# Recognition of ribosomal protein bS20 by a nanobody

Target, the bacterial small ribosomal subunit protein bS20: MATHKSALKRHRQNLKRRERNRQVKGGIRKGAKRVRMAVEAGDIELAQEWLAITIKRLDKAAEKGVIHKNNAARRKSRLTRLVNQAAAAQAQ

Starting binder, a nanobody of 123 residues: EVQLVESGGGVVQPGGSLRLSCAASGFTLPIGTMYWYRQAAGIERELIASIYRSGRTKYVDSVKGRFTISRDNSENTMYLQMNSLRAEDTGLYYCASWQIVISGDRVRSYHYWGQGTLVTVSS

Predicted starting complex, target first:
């Protein structure tokens, strides 16, 4: 049978995992927001810089199991397309 | 109707200074990034300076340290302070603005140009 101490340990580990996941997801959300803000400001270089940062955060989150790899791939694709559309609009 | 109107061009000696202005009117959207371009005879129009909504600025290498872009949002006016002018700075100077709106996963842009103001650097 699982002891009372084993149940408490599992509970503490779950709380730590939940907080880590929240912080990782928060970093992704902030990165994506900065990409969109840079696009709206017309600062394509800054948008590309934040895109690279956010892609790294998405990749790490998928590796750690914080988000599913298909979710990460979809978010990377959408953000990359947004930045590419903005860059093409600026060239016109 | 949206309008961008440049002023401040003229004739100046090498080493001299000029301040260009670009007055913006008729915008129904917040004014986003504004630009200065220049076009010398026989050359494609060149982006030389940008000022973003955030106040961040960027310059091409050939004007860094000599030109300063700024903006007065209360008057919807952008400026280009040009110091240490050289003969190769001669050209027609344009202000431009473009607005970018994100709708879902798509970007829409709106582009506006001024008529240009002539800068001649000669002895």
């Amino acid at each position: 049978m699982a002891t009372h101490k084993s149940a408490l340990k599992r509970h503490r580990q779950n709380l730590k995992r939940r907080e880590r996941n929240r912080q990782v997801k928060g970093g992704i959300r902030k990165g994506a927001k900065r990409v969109r803000m840079a696009v709206e400001a017309g600062d394509i270089e800054l948008a590309q810089e934040w895109l690279a940062i956010t892609i790294k955060r998405l990749d790490k989150a998928a590796e750690k199991g914080v988000i599913h790899k298909n979710n990460a791939a979809r978010r990377k694709s959408r953000l990359t397309r947004l930045v590419n559309q903005a860059a093409a609009a600026q060239a016109q | 109707e949206v309008q961008l109107v440049e002023s401040g061009g003229g004739v100046v000696q090498p080493g001299g200074s000029l301040r260009l202005s670009c007055a913006a009117s008729g915008f129904t959207l917040p004014i986003g990034t504004m630009y200065w371009y220049r076009q010398a005879a026989g050359i494609e129009r060149e982006l030389i300076a940008s000022i973003y909504r955030s106040g961040r600025t960027k310059y091409v290498d050939s004007v860094k340290g000599r030109f300063t872009i700024s903006r007065d949002n209360s008057e919807n006016t952008m400026y280009l302070q040009m110091n240490s002018l050289r003969a190769e700075d001669t050209g027609l100077y344009y202000c431009a603005s473009w607005q970018i709106v994100i709708s879902g996963d798509r970007v829409r842009s709106y582009h506006y140009w001024g008529q240009g103001t002539l800068v001649t650097v000669s002895s």

The site joined two stretches of the target. One ran from Arg36 to Leu46, through a short loop between helices, and carried the acidic Glu40, Asp43 and Glu45. The other ran along the last helix from Arg78 to the terminal Gln92. The binder's CDR2 loop faced the first stretch, while CDR1 and CDR3 reached both. Numbering is sequential along each chain and follows no antibody scheme.

All structures and effects on binding described here were computed, not measured in a laboratory. Each variant was made from the template, meaning the best design up to that point.

## 1. Arg56Tyr

In CDR2, Arg56 lay against the target's Asp43 and Leu46 and formed a salt bridge with Asp43. Taken on its own, Arg56Tyr was predicted to disfavor binding, and the starting design remained the template. The variant had no reliable docked position, possibly because neutral tyrosine could not replace the charge pair.

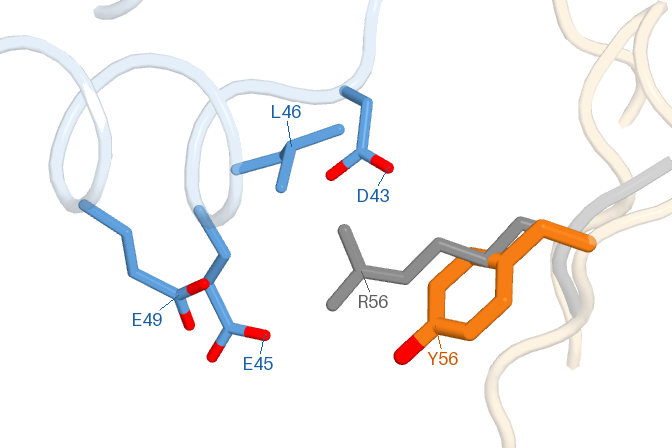
Arg56Tyr laid onto the template's pose, with the old side chain gray, the new one orange, and target Asp43, Glu45, Leu46 and Glu49 blue. In every panel, a dashed line is a polar contact in that particular model; the text goes by what most predictions agree on, which may be fewer bonds.

## 2. Ile102Thr

Ile102 in CDR3 rested on the target's Val39, Glu40 and Leu82. When Ile102Thr was introduced, the prediction was looser binding, and the swap was dropped. No dependable complex emerged. Threonine, smaller and more polar, probably covered the hydrophobic valine and leucine less well.

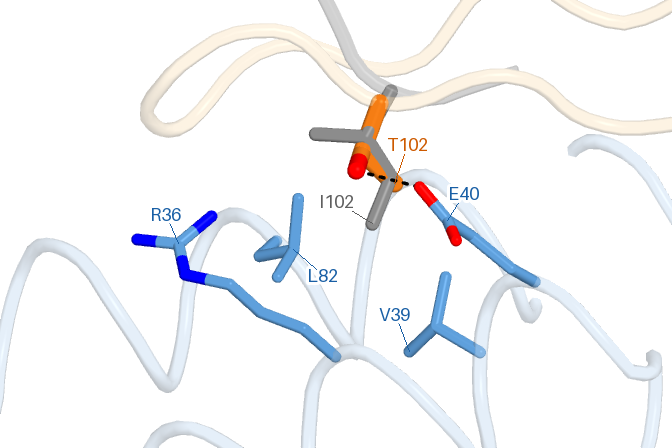
Ile102Thr beside target Arg36, Val39, Glu40 and Leu82.

## 3. Ser54Tyr

Ser54 in CDR2 had no lasting contact with the target. Once the binder took on Ser54Tyr, its modelled engagement was enhanced, and this variant became the template. The ring settled against target Ala41, apparently spanning a gap too wide for serine. Elsewhere, binder Ile100 gained contact with target Ala86, while binder Arg56 left target Leu46.

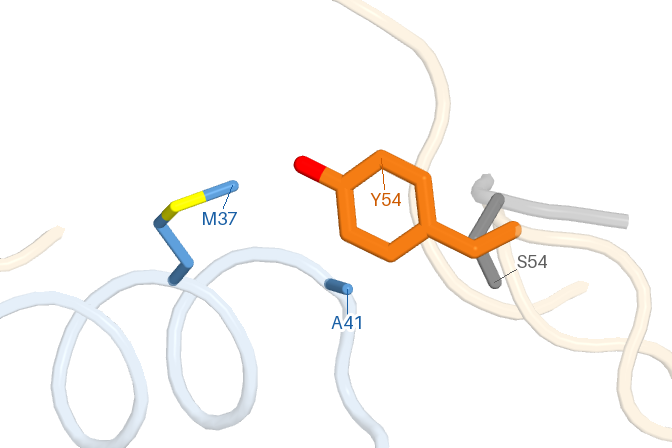
Ser54Tyr with target Met37 and Ala41.

## 4. Arg56Leu

The binder's Arg56 now leaned on target Asp43 and formed salt bridges with both Asp43 and Glu45. When Arg56Leu was made, predicted binding was poorer, so the template stood. The variant could not be placed with confidence. Leucine offered hydrocarbon where two carboxylates presumably called for a positive charge.

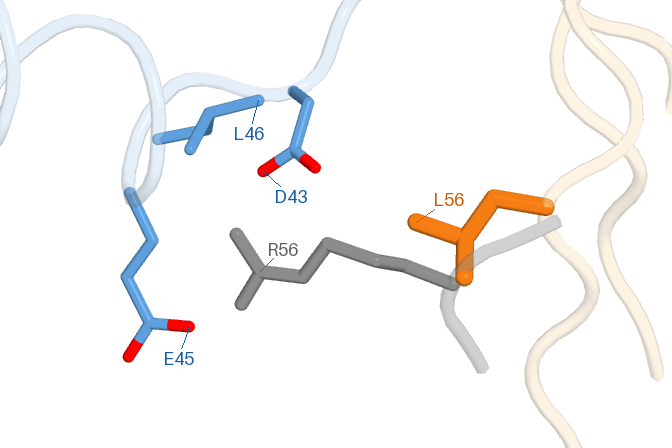
Arg56Leu near target Asp43, Glu45 and Leu46.

## 5. Tyr52Phe + Ile102Glu

Tyr52 in CDR2 covered the target's Gly42 and Asp43, while binder Ile102 met Arg36, Val39, Glu40 and Leu82. With Tyr52Phe + Ile102Glu installed, the nanobody was predicted to be a far inferior binder, and neither swap was kept. Its placement was uncertain. A carboxylate beside hydrophobic residues and Glu40 was a plausible cause, but the loss of the tyrosine hydroxyl was not tested separately.

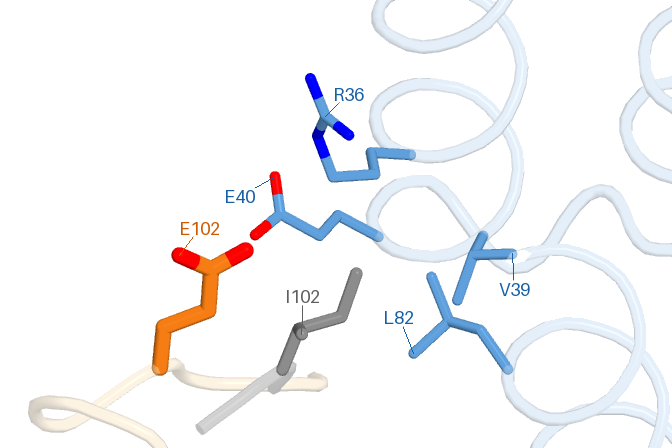
Ile102Glu laid onto the template's pose, with target Arg36, Val39, Glu40 and Leu82.

## 6. Trp98Leu + Ser109Asp

In CDR3, Trp98 touched the target's Gly42, Ile44, Ala89 and Gln90, while Ser109 only grazed Ala89. Taken as a pair, Trp98Leu + Ser109Asp strongly disfavored computed binding and was discarded. No convincing arrangement was found. A large ring had been removed and a charge added, and this variant alone could not separate their effects.

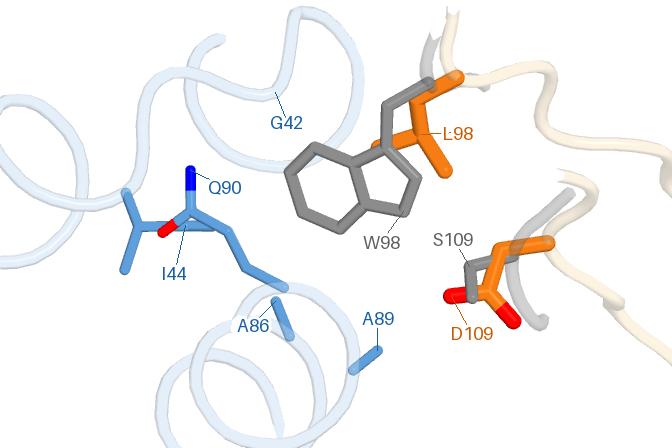
Trp98Leu + Ser109Asp laid onto the template's pose, with target Gly42, Ile44, Ala86, Ala89 and Gln90.

## 7. Tyr54Ser + His111Lys

Binder Tyr54 rested on target Ala41, and His111 in CDR3 brushed target Ala89 and Gln92. When Tyr54Ser + His111Lys was introduced, predicted binding held about steady, and the template was retained. Ser54 made no stable contact, and binder Thr33 lost a hydrogen bond to the target's Gly42 backbone. Lys111, however, hydrogen-bonded to the target backbone at Gln90 and Gln92, so a gain may have offset a loss.

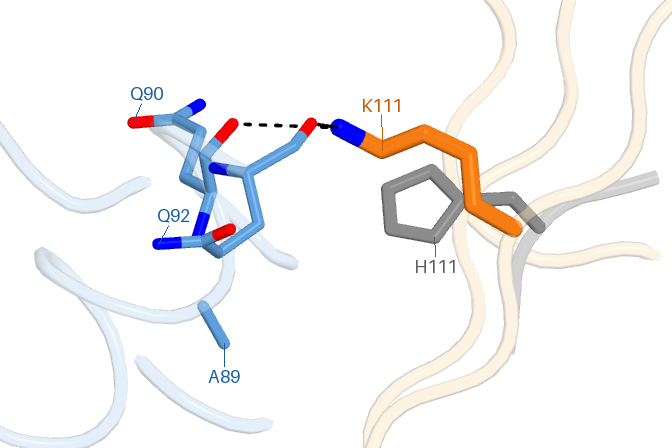
His111Lys with target Ala89, Gln90 and Gln92.

## 8. Val101Ile

Val101 in CDR3 had no consistent partner on the target. When the binder took on Val101Ile, its modelled engagement was essentially preserved, and the swap was not adopted. Isoleucine found no partner either, which probably explained why the extra carbon mattered little.

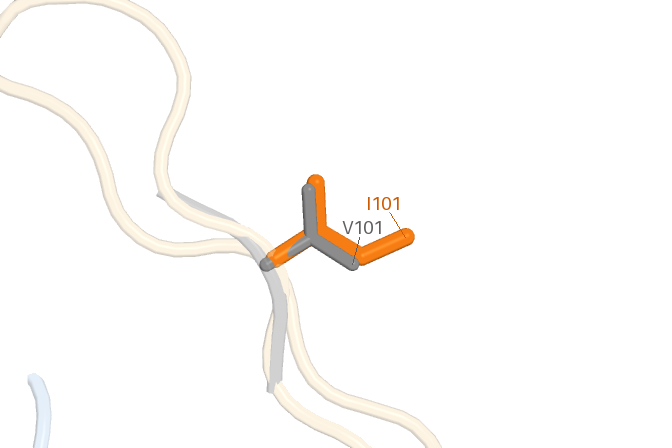
Val101Ile, with no target residue close enough to be drawn.

## 9. Trp98Tyr

The binder's Trp98 spanned both target stretches, from Gly42 and Ile44 to Ala89 and Gln90. When Trp98Tyr was made, predicted binding was far poorer, and the template stayed. There was no trustworthy complex to inspect. Aromatic character was evidently insufficient, and the rigid ring may have held its hydroxyl in an unsuitable spot.

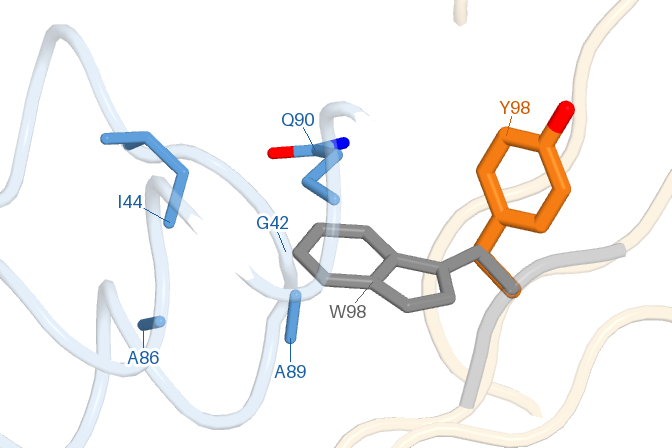
Trp98Tyr among target Gly42, Ile44, Ala86, Ala89 and Gln90.

## 10. Ser109Asp

Binder Ser109 made only glancing contact with target Ala89. With Ser109Asp installed alone, the nanobody was computed to be a far inferior binder, and the swap was rejected. The variant lacked a reliable placement, and so slight an original contact did not explain the loss. Aspartate may have been repelled near the target's C-terminus, where the helix end and terminal carboxylate carry negative charge. This swap could have accounted for the result of variant 6.

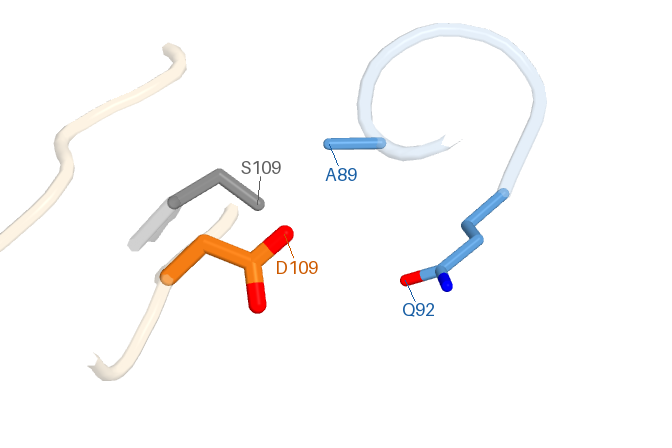
Ser109Asp laid onto the template's pose, with target Ala89 and Gln92.

## 11. Arg56Tyr

This swap recurred on the template containing Tyr54, where binder Arg56 paired with target Asp43 and Glu45. Taken on its own, Arg56Tyr was predicted to disfavor binding strongly and was again dropped. Docking was uncertain once more, suggesting that the ring at position 54 could not make up for the lost salt bridges.

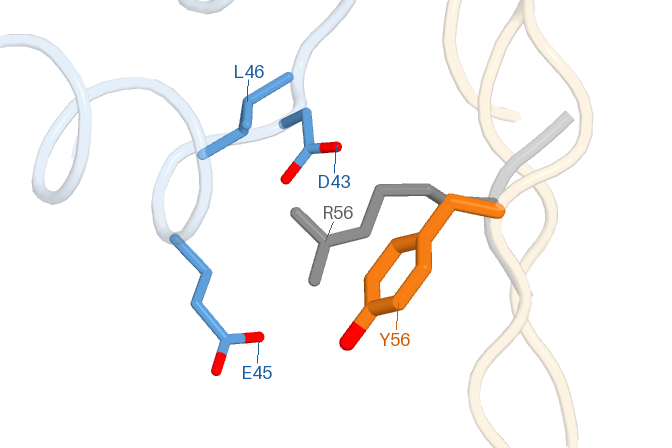
Arg56Tyr laid onto the template's pose, with target Asp43, Glu45 and Leu46.

## 12. Tyr35Leu

Tyr35 in CDR1 only just reached target Gln90. When Tyr35Leu was introduced, computed binding was roughly steady, leaving the template unchanged. Leu35 had no persistent contact, binder Trp98 parted from target Gly42 and Ile44, and binder Ile100 from target Glu40. Those contacts therefore seemed to contribute little.

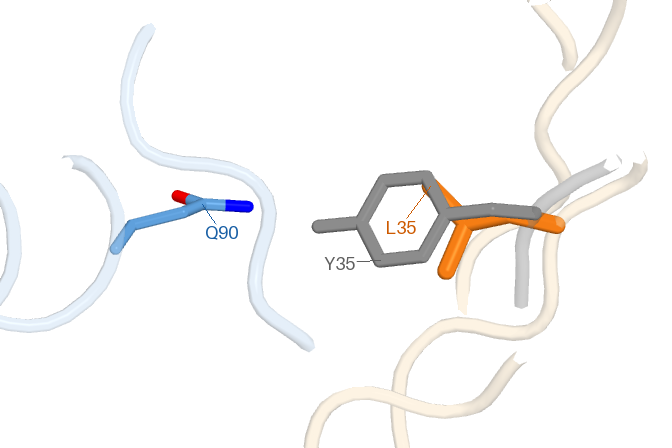
Tyr35Leu with target Gln90.

## 13. Arg56Glu

Binder Arg56 supplied a countercharge to the target's Asp43 and Glu45. When the binder took on Arg56Glu, its predicted engagement was severely impaired, and arginine stayed. No credible complex was obtained. Reversing the charge most likely turned attraction into repulsion.

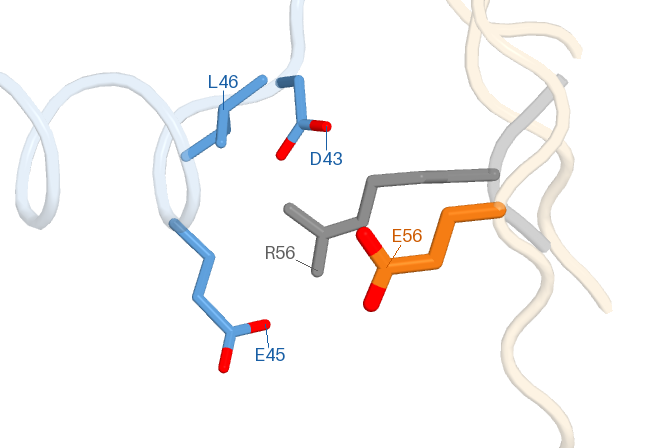
Arg56Glu near target Asp43, Glu45 and Leu46.

## 14. Trp98Leu

Binder Trp98 still contacted the target's Gly42, Ile44, Ala89 and Gln90. When Trp98Leu was made alone, predicted binding was better, and the variant became the template. Leu98 touched only Gln90, but binder Asp105 now lay against target Arg78 and formed a salt bridge with it. Binder Arg106 also approached the like-charged target Arg81. A compact, nonpolar side chain may have let CDR3 settle along the helix in a way that neither aromatic residue allowed.

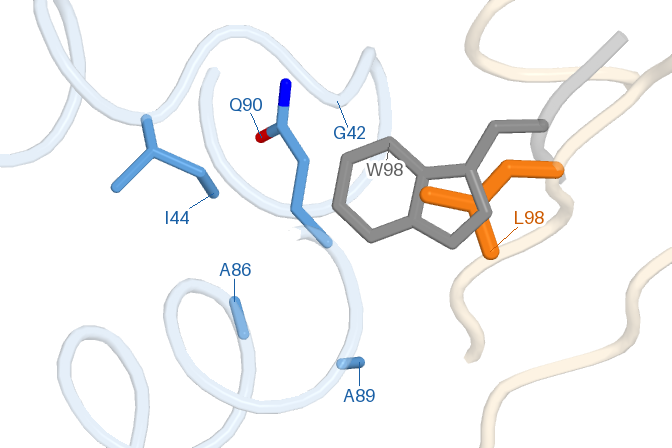
Trp98Leu among target Gly42, Ile44, Ala86, Ala89 and Gln90.

## 15. Gly32Phe

Gly32 in CDR1 skimmed the target's Glu40 and Ala41. With Gly32Phe installed, the nanobody was predicted to be a roughly equivalent binder, and the swap was not carried forward. The ring found no steady contact and presumably added little buried surface. Binder Arg106 moved away from target Arg81 without evident benefit.

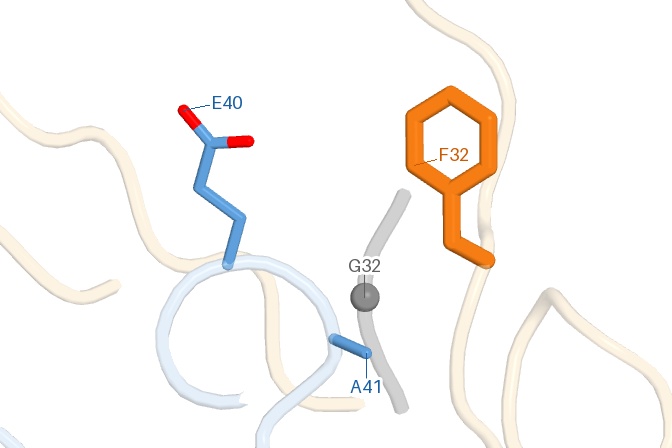
Gly32Phe with target Glu40 and Ala41.

## 16. Tyr54Ser + Lys58Asp

In CDR2, Tyr54 lay on target Ala41, and Lys58 formed a salt bridge with target Glu45. Taken together, Tyr54Ser + Lys58Asp disfavored modelled binding, so the template held. Ser54 merely grazed target Asp43, and Asp58 put a negative charge beside Glu45. Binder Arg56 also stopped packing against Asp43, and binder Arg106 withdrew from target Arg81. Repulsion and lost packing probably both contributed, in unknown shares.

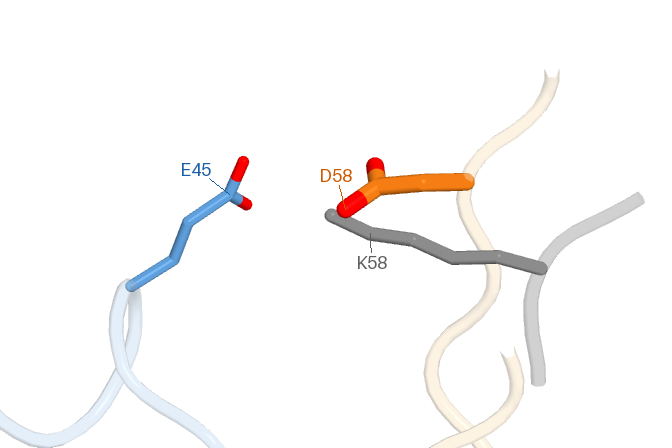
Lys58Asp beside target Glu45.

## 17. Tyr52Asn + His111Lys

Binder Tyr52 covered target Gly42 and Asp43, while binder His111 lightly touched target Ala89 and Gln92. When Tyr52Asn + His111Lys was introduced, the prediction was tighter binding, and both swaps entered the template. Asn52 kept the loop contacts and added a hydrogen bond to Asp43, while Lys111 donated one to the Gln92 backbone. Binder Tyr54 reached target Asp43 and Leu46, perhaps given room by its smaller neighbor. Binder Ile100 and Arg106 drew away from target Ala86 and Arg81, respectively. Neither swap was tested alone, so the credit belonged to the pair.

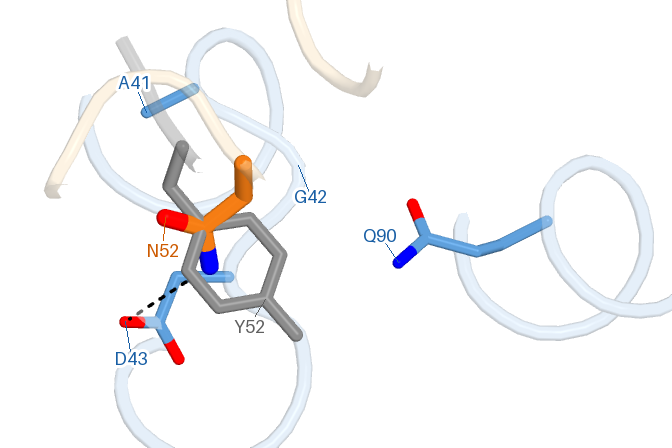
Tyr52Asn with target Ala41, Gly42, Asp43 and Gln90.

## What the target asked of a binder

The best design carried Tyr52Asn + Ser54Tyr + Trp98Leu + His111Lys. It was predicted to bind far better than the starting nanobody, although confidence in its modelled interface was only moderate.

Final sequence: EVQLVESGGGVVQPGGSLRLSCAASGFTLPIGTMYWYRQAAGIERELIASINRYGRTKYVDSVKGRFTISRDNSENTMYLQMNSLRAEDTGLYYCASLQIVISGDRVRSYKYWGQGTLVTVSS

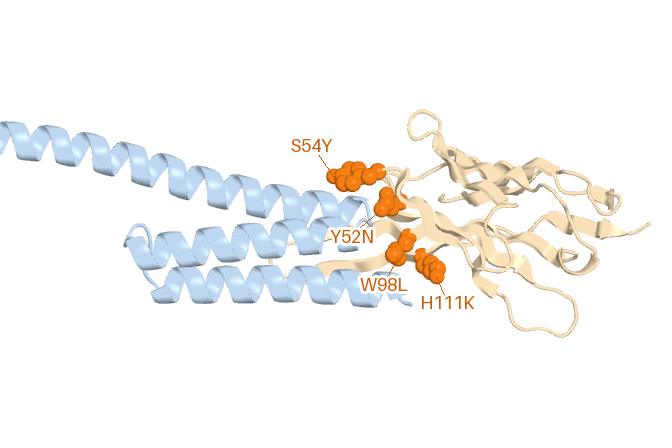
The final complex, with the target pale blue, the binder pale orange, and side chains that differ from the start as orange spheres.

In CDR2, the predictions favored positive charges, Arg56 and Lys58, opposite the target's Asp43 and Glu45. They also favored a tyrosine ring at position 54, which finally covered target Ala38, Ala41, Asp43 and Leu46. The small hydrogen-bonding Asn52 was favored jointly with Lys111, which reached the target's terminal backbone.

In CDR3, they favored hydrophobic Ile102 against target Val39 and Leu82, and compact leucine at position 98. The salt bridge from binder Asp105 to target Arg78 and the backbone hydrogen bond from binder Val107 to target Gln85 extended the interface, though neither position was varied. The swaps at binder positions 32, 35 and 101 made little predicted difference.

The predictions argued against removing the positive charge at binder position 56, or placing threonine at 102 or tyrosine at 98. Every variant that added an acidic residue fared worse, whether alone at 56 or 109 or alongside another swap at 58 or 102.